Mutations at the interface of a nanobody designed against UPF0235 protein DW355_17300

The starting design is a 124-residue nanobody (VHH) that meets its target, the betaproteobacterial UPF0235 protein DW355_17300, through all three CDR loops. Every structure and outcome described here is a computer prediction, and none has been measured.

Target sequence: MDRNPAQAHHAPAPSFLHPQKDGSVLVDIRVMPNASTTQIQGLFDGALAVRLHAPPVDGKANEALRIWLARTLGIPKSGVSLLHGTSARRKQLRVASQVATEADWAQLKVPGPSSSN

Starting binder sequence: QVQLQESGGGLVQPGGSLRLSCAASGRTFRLYSMGWFRQAPGKGREFVASITRGRGITDYTDSVKGRFTISRDNAKNTMYLQMNNLKPEDTATYYCARTRTTVTGEYLVTEEHWGQGTQVTVSS

Structure prediction before any mutation:
């Protein structure tokens, strides 16, 4: 119990969140298709596993994911963009610096193991 | 802004229990992540427990894990803190607040999102 006391130090960011020097945050998401509703499933290979409900049309899944992330964090859609993974299940989204500080990052917490979700 | 009113504090013996309530005004309560914080005399305000909007994911400071349970009832616009096995070191003014969390897990409260506070005193 080294120095200090009563104050908690911050924890490292979760494996799927990458704060950048410019203040933006990169979000690694592994998409799981064929969901009836979009929801967080857990972790997969360091990425946030998300079951995604989206129409089977080019680009619509990516747009649905972008909108879902913005709404989940409580920020405008314009602050979220797809950076990598247009055609891949593993995608990287970017949350712009001007909205990253207003986001509620606890909304991306993963349910604990053996939870009955 | 939402207005918050805590209740349920009081004087209790060590080992006893109390249930705090935090009533929120308005119909937007379900849209907020909420938390309990406490401030003992001469100390800063510290995090106790939180519950997210939507999925209701909870978090607790280590010293209360297993003893305190946070919950919410969106239909009643109310958050609760069930405090069991109370100890003298739990003595504090308890505040509810609308919260959000940074990337590193620190809890932030905008200044106008605090409740009024309710006193909990644990003494033999």
């Amino acid at each position: 119990m080294d120095r200090n006391p009563a104050q908690a130090h911050h924890a490292p960011a979760p494996s799927f969140l990458h704060p950048q020097k410019d203040g933006s945050v990169l979000v690694d998401i592994r998409v799981m298709p064929n969901a009836s509703t979009t929801q967080i499933q857990g972790l997969f290979d360091g990425a946030l596993a998300v079951r995604l409900h989206a129409p089977p049309v080019d680009g619509k899944a990516n747009e649905a994911l972008r909108i879902w992330l913005a709404r989940t964090l409580g920020i405008p859609k314009s602050g979220v963009s797809l950076l990598h993974g247009t055609s891949a299940r593993r995608k990287q989204l970017r949350v712009a610096s001007q909205v990253a500080t207003e986001a509620d990052w606890a909304q991306l917490k993963v349910p604990g193991p053996s939870s009955s979700n | 802004q939402v207005q918050l009113q805590e209740s349920g504090g009081g004087l209790v013996q060590p080992g006893g229990s109390l249930r705090l309530s935090c009533a929120a005004s308005g119909r937007t309560f379900r849209l907020y992540s909420m938390g309990w914080f406490r401030q003992a005399p001469g100390k800063g305000r510290e995090f106790v427990a939180s519950i997210t909007r939507g999925r209701g994911i909870t978090d607790y400071t280590d010293s209360v894990k297993g003893r305190f349970t946070i919950s919410r009832d969106n239909a009643k616009n109310t958050m609760y803190l069930q405090m069991n096995n109370l100890k003298p070191e739990d003595t504090a003014t308890y505040y509810c607040a609308r919260t959000r969390t940074t990337v590193t897990g620190e809890y932030l409260v905008t200044e106008e999102h605090w409740g009024q506070g309710t006193q909990v005193t644990v003494s033999s």

Residues are numbered sequentially along each chain, not by an antibody scheme, and mutations always refer to the binder. CDR1 and CDR2 lie against target Asp104, Gln107 and Lys109, in and around a short helix. CDR3 follows the target from Thr101 to Ala106, reaches its N-terminal loop, and rests binder Val103 on target Ala13, Leu17, Pro19, Val25 and Trp105. Each variant is built on and compared with the running best, initially the starting design.

The first variant combines p.Ile57Leu in CDR2 with p.Thr102Asp in CDR3. Ile57 packs on target Lys109, while Thr102 only grazes target Trp105. The pair is predicted to be neutral and is not kept. Leucine, similarly hydrophobic, preserves the packing, and Asp102 remains peripheral. New framework contacts with target Asn117 may offset the loss of the salt bridge between binder Asp59 and target Lys109.

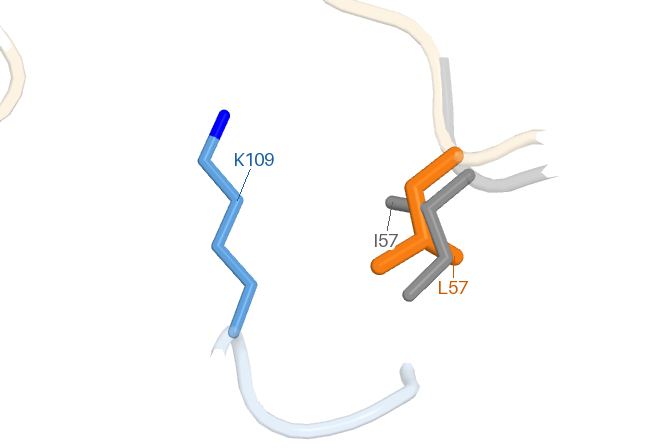
p.Ile57Leu beside target Lys109, with the old side chain in gray, the new one in orange and the target in blue. In every panel, a dashed line is a polar contact in that particular model; the discussion ignores those that don't recur across predictions.

Next come p.Ser33Lys and p.Arg53Gln. Ser33, in CDR1, hydrogen-bonds to target Asp104 and Gln107; Arg53, in CDR2, bonds to the backbone of target Arg71 and Thr72 and packs on Gln107. Predicted affinity falls sharply, and the pair is discarded. No reliable binding mode emerges. Lysine may be too long for the space serine occupies, although the two mutations cannot be separated.

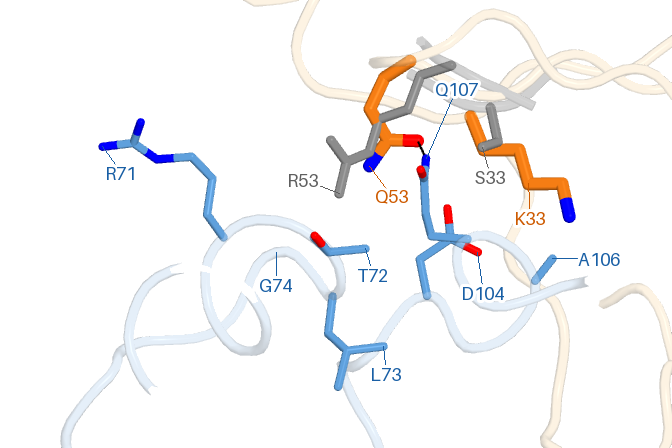
p.Arg53Gln and p.Ser33Lys with target Arg71 to Gly74, Asp104, Ala106 and Gln107.

In CDR3, p.Arg100Ser accompanies p.Thr104Val. Arg100 bonds to the backbone of target Thr101 and lies against target Glu102 and Asp104, while binder Thr104 pairs backbone to backbone with target Ala11. The variant is a poorer predicted binder and is dropped. The nanobody docks differently, and neither new residue holds a stable contact. Removing a positive charge from beside acidic residues is a plausible cause.

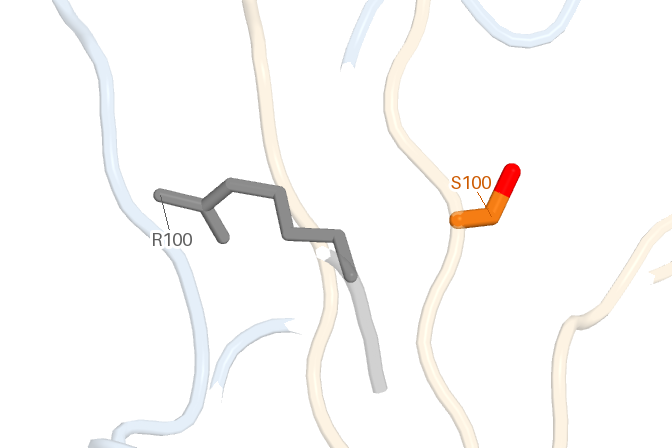
p.Arg100Ser, with the old binder laid onto the new pose and no target residue near enough to draw.

Another variant carries p.Arg55Gly in CDR2 and p.Tyr107Val in CDR3. Arg55 bonds to the backbone of target Gln107 and Lys109, and binder Tyr107 brushes that lysine. Predicted affinity rises, making this the running best. Gly55 has no lasting contact and Val107 only skims target His9, but binder Thr52 now packs on target Gln107. Shedding bulk, or a positive charge near the lysine, may let CDR2 settle; either mutation could be responsible.

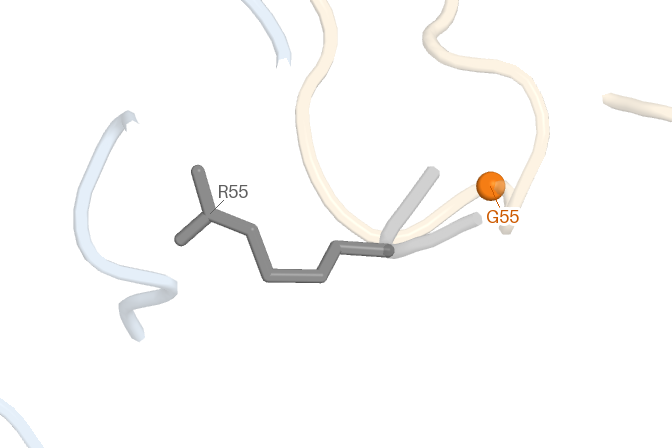
p.Arg55Gly, with the old binder superposed on the new pose and no target residue within drawing range.

The mutations p.Thr52His and p.Glu112Asp follow. Thr52 packs on target Ala106 and Gln107, and Glu112, in CDR3, sits near the like charge of target Asp2. This variant is expected to be a much weaker binder and is set aside. Its placement on the target is uncertain. Since aspartate conserves the charge, crowding of the helix by the histidine ring seems the likelier explanation.

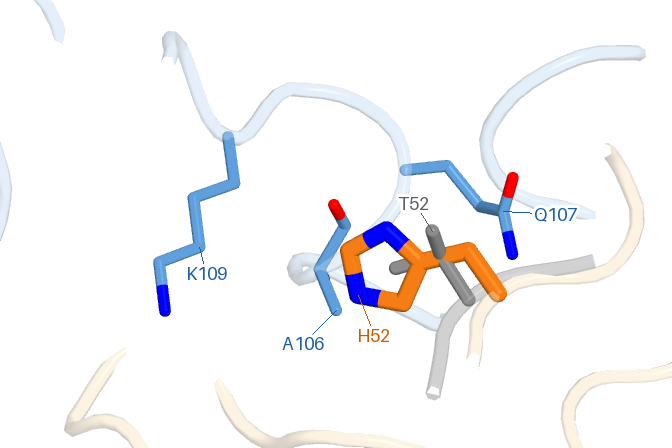
p.Thr52His with target Ala106, Gln107 and Lys109.

The single mutation p.Arg53Ser removes a side chain that now bonds to the backbone of target Arg71 and packs on target Thr72 and Gln107. The predicted effect is positive, and the mutation is carried forward. Ser53 hydrogen-bonds to target Gln107 through both backbone and side chain. The backbone of binder Leu31 also engages this glutamine, while binder Ser33 releases it. A small residue probably lets the loops close around its amide.

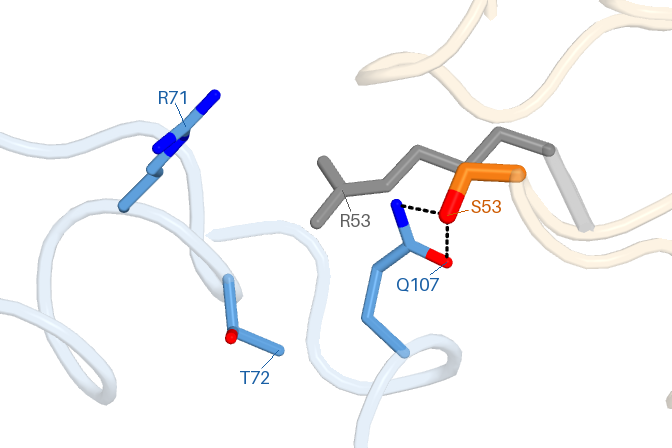
p.Arg53Ser with target Arg71, Thr72 and Gln107.

With p.Glu112Lys, the charge is reversed at a position that now has no consistent target contact. Predicted affinity is essentially unchanged, so glutamate stays. Lys112 forms a salt bridge with target Asp2, but an ion pair with a presumably mobile, solvated terminus may be worth little.

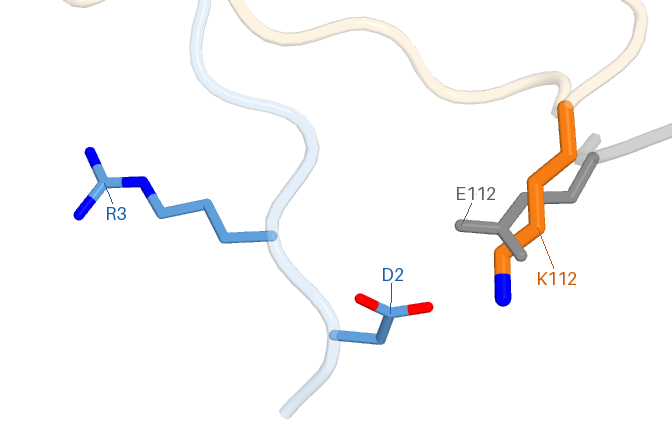
p.Glu112Lys with target Asp2 and Arg3.

The next variant pairs p.Leu31Ile in CDR1 with p.Gly56Asn in CDR2. Leu31 bonds to target Gln107 through its backbone, and Gly56 lightly touches target Pro111. The predicted effect is negligible, and neither is retained. The pose shifts, yet both contacts persist, as is reasonable for a bond that needs no particular side chain and a position at the rim.

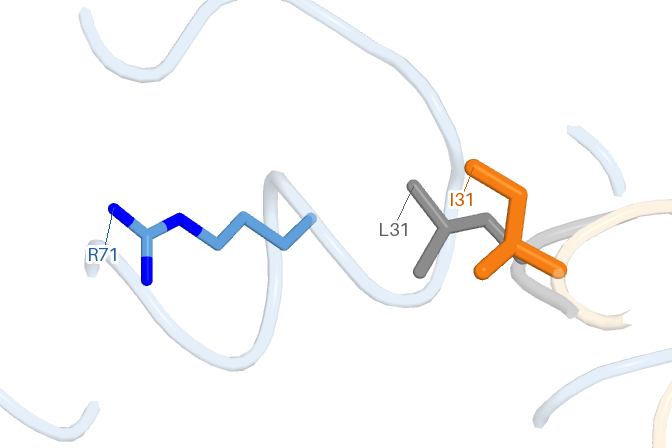
p.Leu31Ile beside target Arg71.

In CDR2, p.Gly54Ser and p.Gly55Asn replace glycines that make no regular contact with the target. The result is a better predicted binder and becomes the running best. Ser54 packs on target Gln107 and hydrogen-bonds to both its side chain and its backbone, while Asn55 bonds to the backbone of target Lys109. Short, neutral polar groups appear to suit this surface, and replacing glycines may also steady the loop, though the credit cannot be divided.

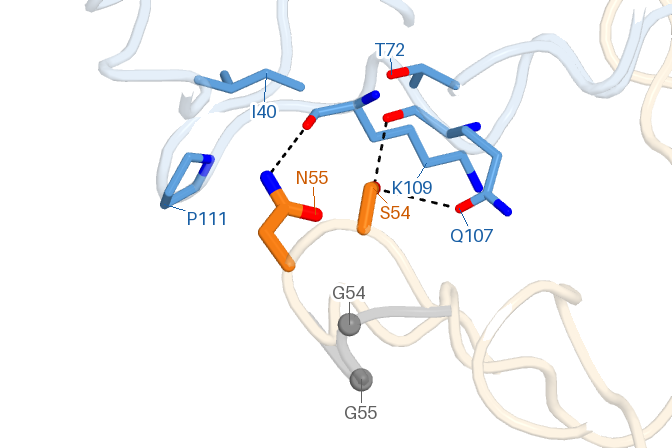
p.Gly54Ser and p.Gly55Asn with target Ile40, Thr72, Gln107, Lys109 and Pro111.

The pair p.Ser53Ala and p.Asp59Ala removes a hydroxyl bonded to target Gln107 and a carboxylate paired with target Lys109. It is predicted to be neutral and is not adopted. Ala53 keeps the backbone bond, whereas Ala59 scarcely reaches the lysine. This suggests that smallness matters more than the hydroxyl at position 53, and that the salt bridge is dispensable.

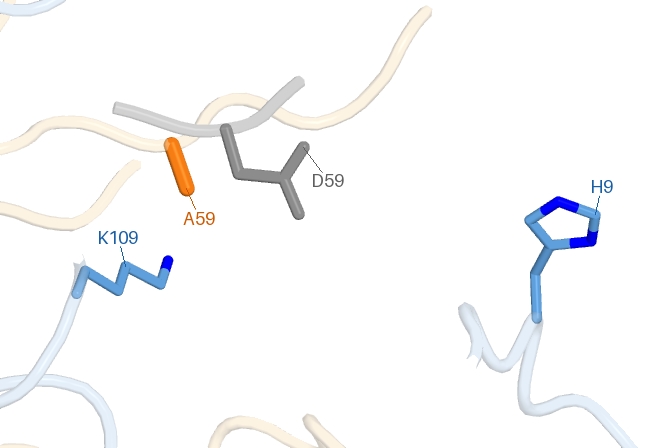
p.Asp59Ala with target His9 and Lys109.

Made alone, p.Arg100Phe replaces the arginine that bonds to the backbone of target Thr101 and packs on target Glu102 and Asp104. It is predicted to be strongly deleterious and is rejected. Phe100 makes only glancing contact with those acids and target Arg3. Together with the serine variant, this implies that the site needs positive charge or a hydrogen-bond donor with long reach, for which bulk is no substitute.

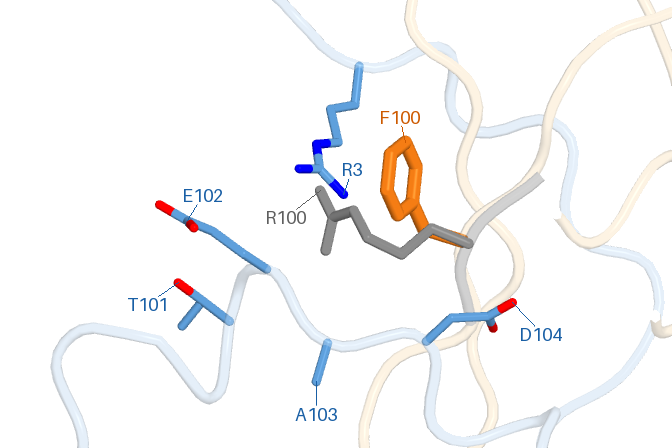
p.Arg100Phe with target Arg3 and Thr101 to Asp104.

Further along CDR3 are p.Thr101Tyr and p.Thr102Val. Binder Thr101 makes backbone hydrogen bonds to target Asp104 and Trp105 and packs on Ala106; Thr102 grazes the same tryptophan. Predicted affinity falls steeply, and both threonines stay. The complex cannot be modelled with confidence. Because position 102 tolerated aspartate earlier, suspicion rests on tyrosine, which may be too large where the backbones meet.

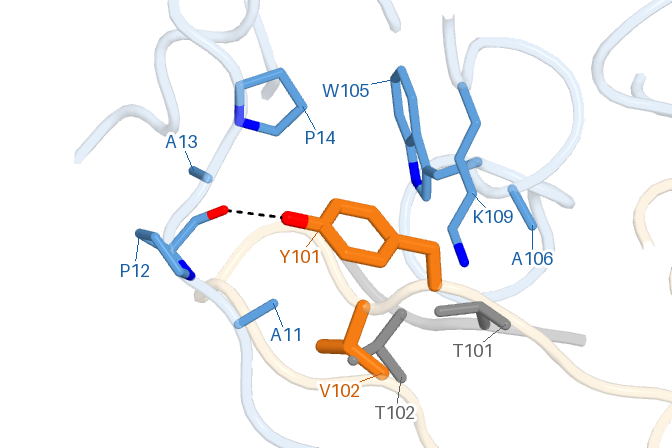
p.Thr101Tyr and p.Thr102Val with target Ala11 to Pro14, Trp105, Ala106 and Lys109.

The variant with p.Ile57Glu and p.Leu108Met alters a residue packed on target Lys109 and Pro111 and a CDR3 residue just touching target Pro5. It is expected to bind about as well, leaving the running best in place. Glu57 keeps the packing and adds target Val110, without forming a salt bridge. Met108 lies on target Asp2, and binder Glu106 moves from target His10 to Gln7. These peripheral contacts appear interchangeable.

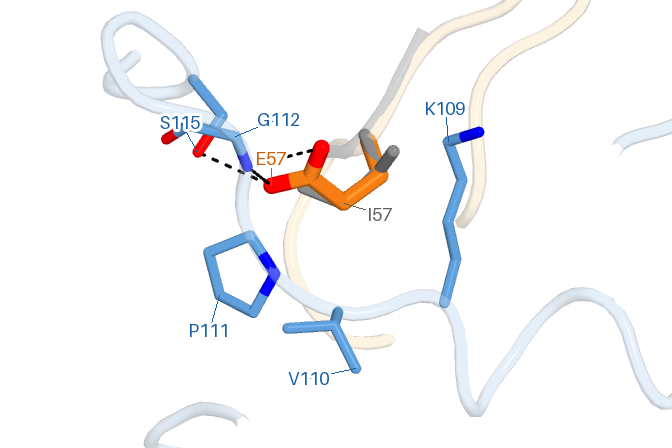
p.Ile57Glu with target Lys109 to Gly112 and Ser115.

In p.Glu111Met, the original CDR3 glutamate has only marginal contact with target Met1 and Asp2. Predicted affinity holds level, and the mutation is not kept. Methionine packs on target Asp2, again suggesting that contact with the chain end adds little.

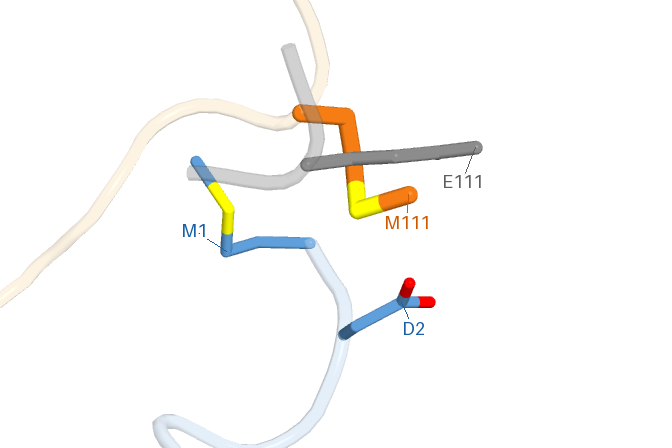
p.Glu111Met with target Met1 and Asp2.

Another combination is p.Ser33Asn with p.Thr101Ile. Ser33 hydrogen-bonds to target Asp104, and binder Thr101 lies along target Asp104 to Ala106. The predicted effect is strongly negative, so the pair is abandoned. No dependable pose is found. Both side chains grow, and crowding would fit the earlier lysine and tyrosine variants, but neither position has been mutated alone.

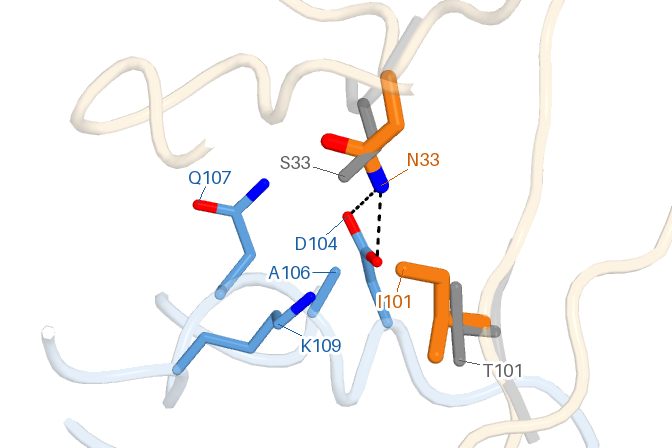
p.Thr101Ile and p.Ser33Asn with target Asp104, Ala106, Gln107 and Lys109.

The mutation p.Gly105Thr adds a branched side chain to a CDR3 residue that skims target His9. The variant is expected to be a weaker binder, and glycine is retained. Thr105 touches target His10 and Ala11 only faintly. The contacts do not explain the loss, though the loop may need glycine's conformational freedom.

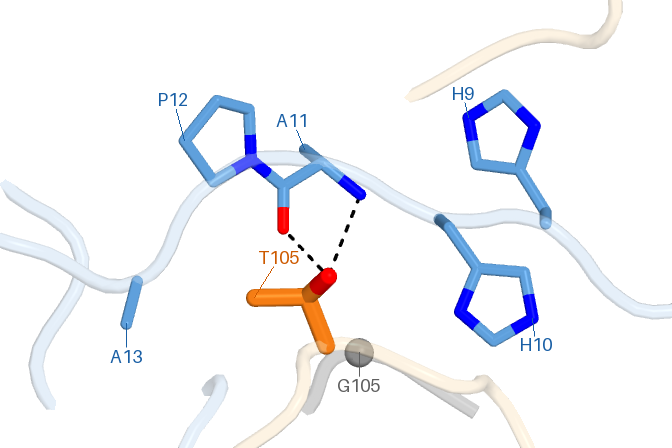
p.Gly105Thr with target His9 to Ala13.

The best design overall carries p.Arg53Ser, p.Gly54Ser, p.Arg55Asn and p.Tyr107Val. It is a far better predicted binder than the start, with a confidently modelled interface.

Final binder sequence: QVQLQESGGGLVQPGGSLRLSCAASGRTFRLYSMGWFRQAPGKGREFVASITSSNGITDYTDSVKGRFTISRDNAKNTMYLQMNNLKPEDTATYYCARTRTTVTGEVLVTEEHWGQGTQVTVSS

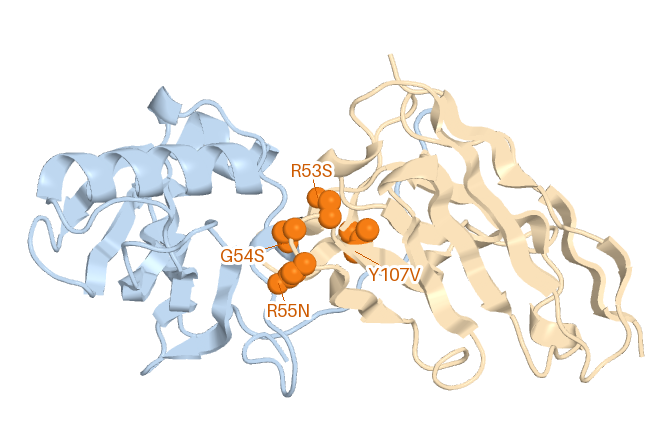
The final complex, with the target in pale blue, the binder in pale orange and side chains that differ from the start as orange spheres.

The predictions favor a binder that grips the target between Thr101 and Lys109. Binder positions 53 to 55 do best with short, uncharged residues that, with the backbone of binder Leu31, offer hydrogen bonds to target Gln107 and the Lys109 backbone. Binder Arg100 is preferred beside target Glu102 and Asp104, and glycine at binder position 105. Binder Val103 supplies hydrophobic packing on target Leu17, Pro19, Val25 and Trp105, although it is never varied. Enlarging binder Ser33, Thr52 or Thr101 is best avoided, with the caveat that all evidence for this comes from paired mutations. Binder position 57 accepts varied side chains, and neither the salt bridge to target Lys109 nor added contact with target Asp2 brings an evident predicted benefit.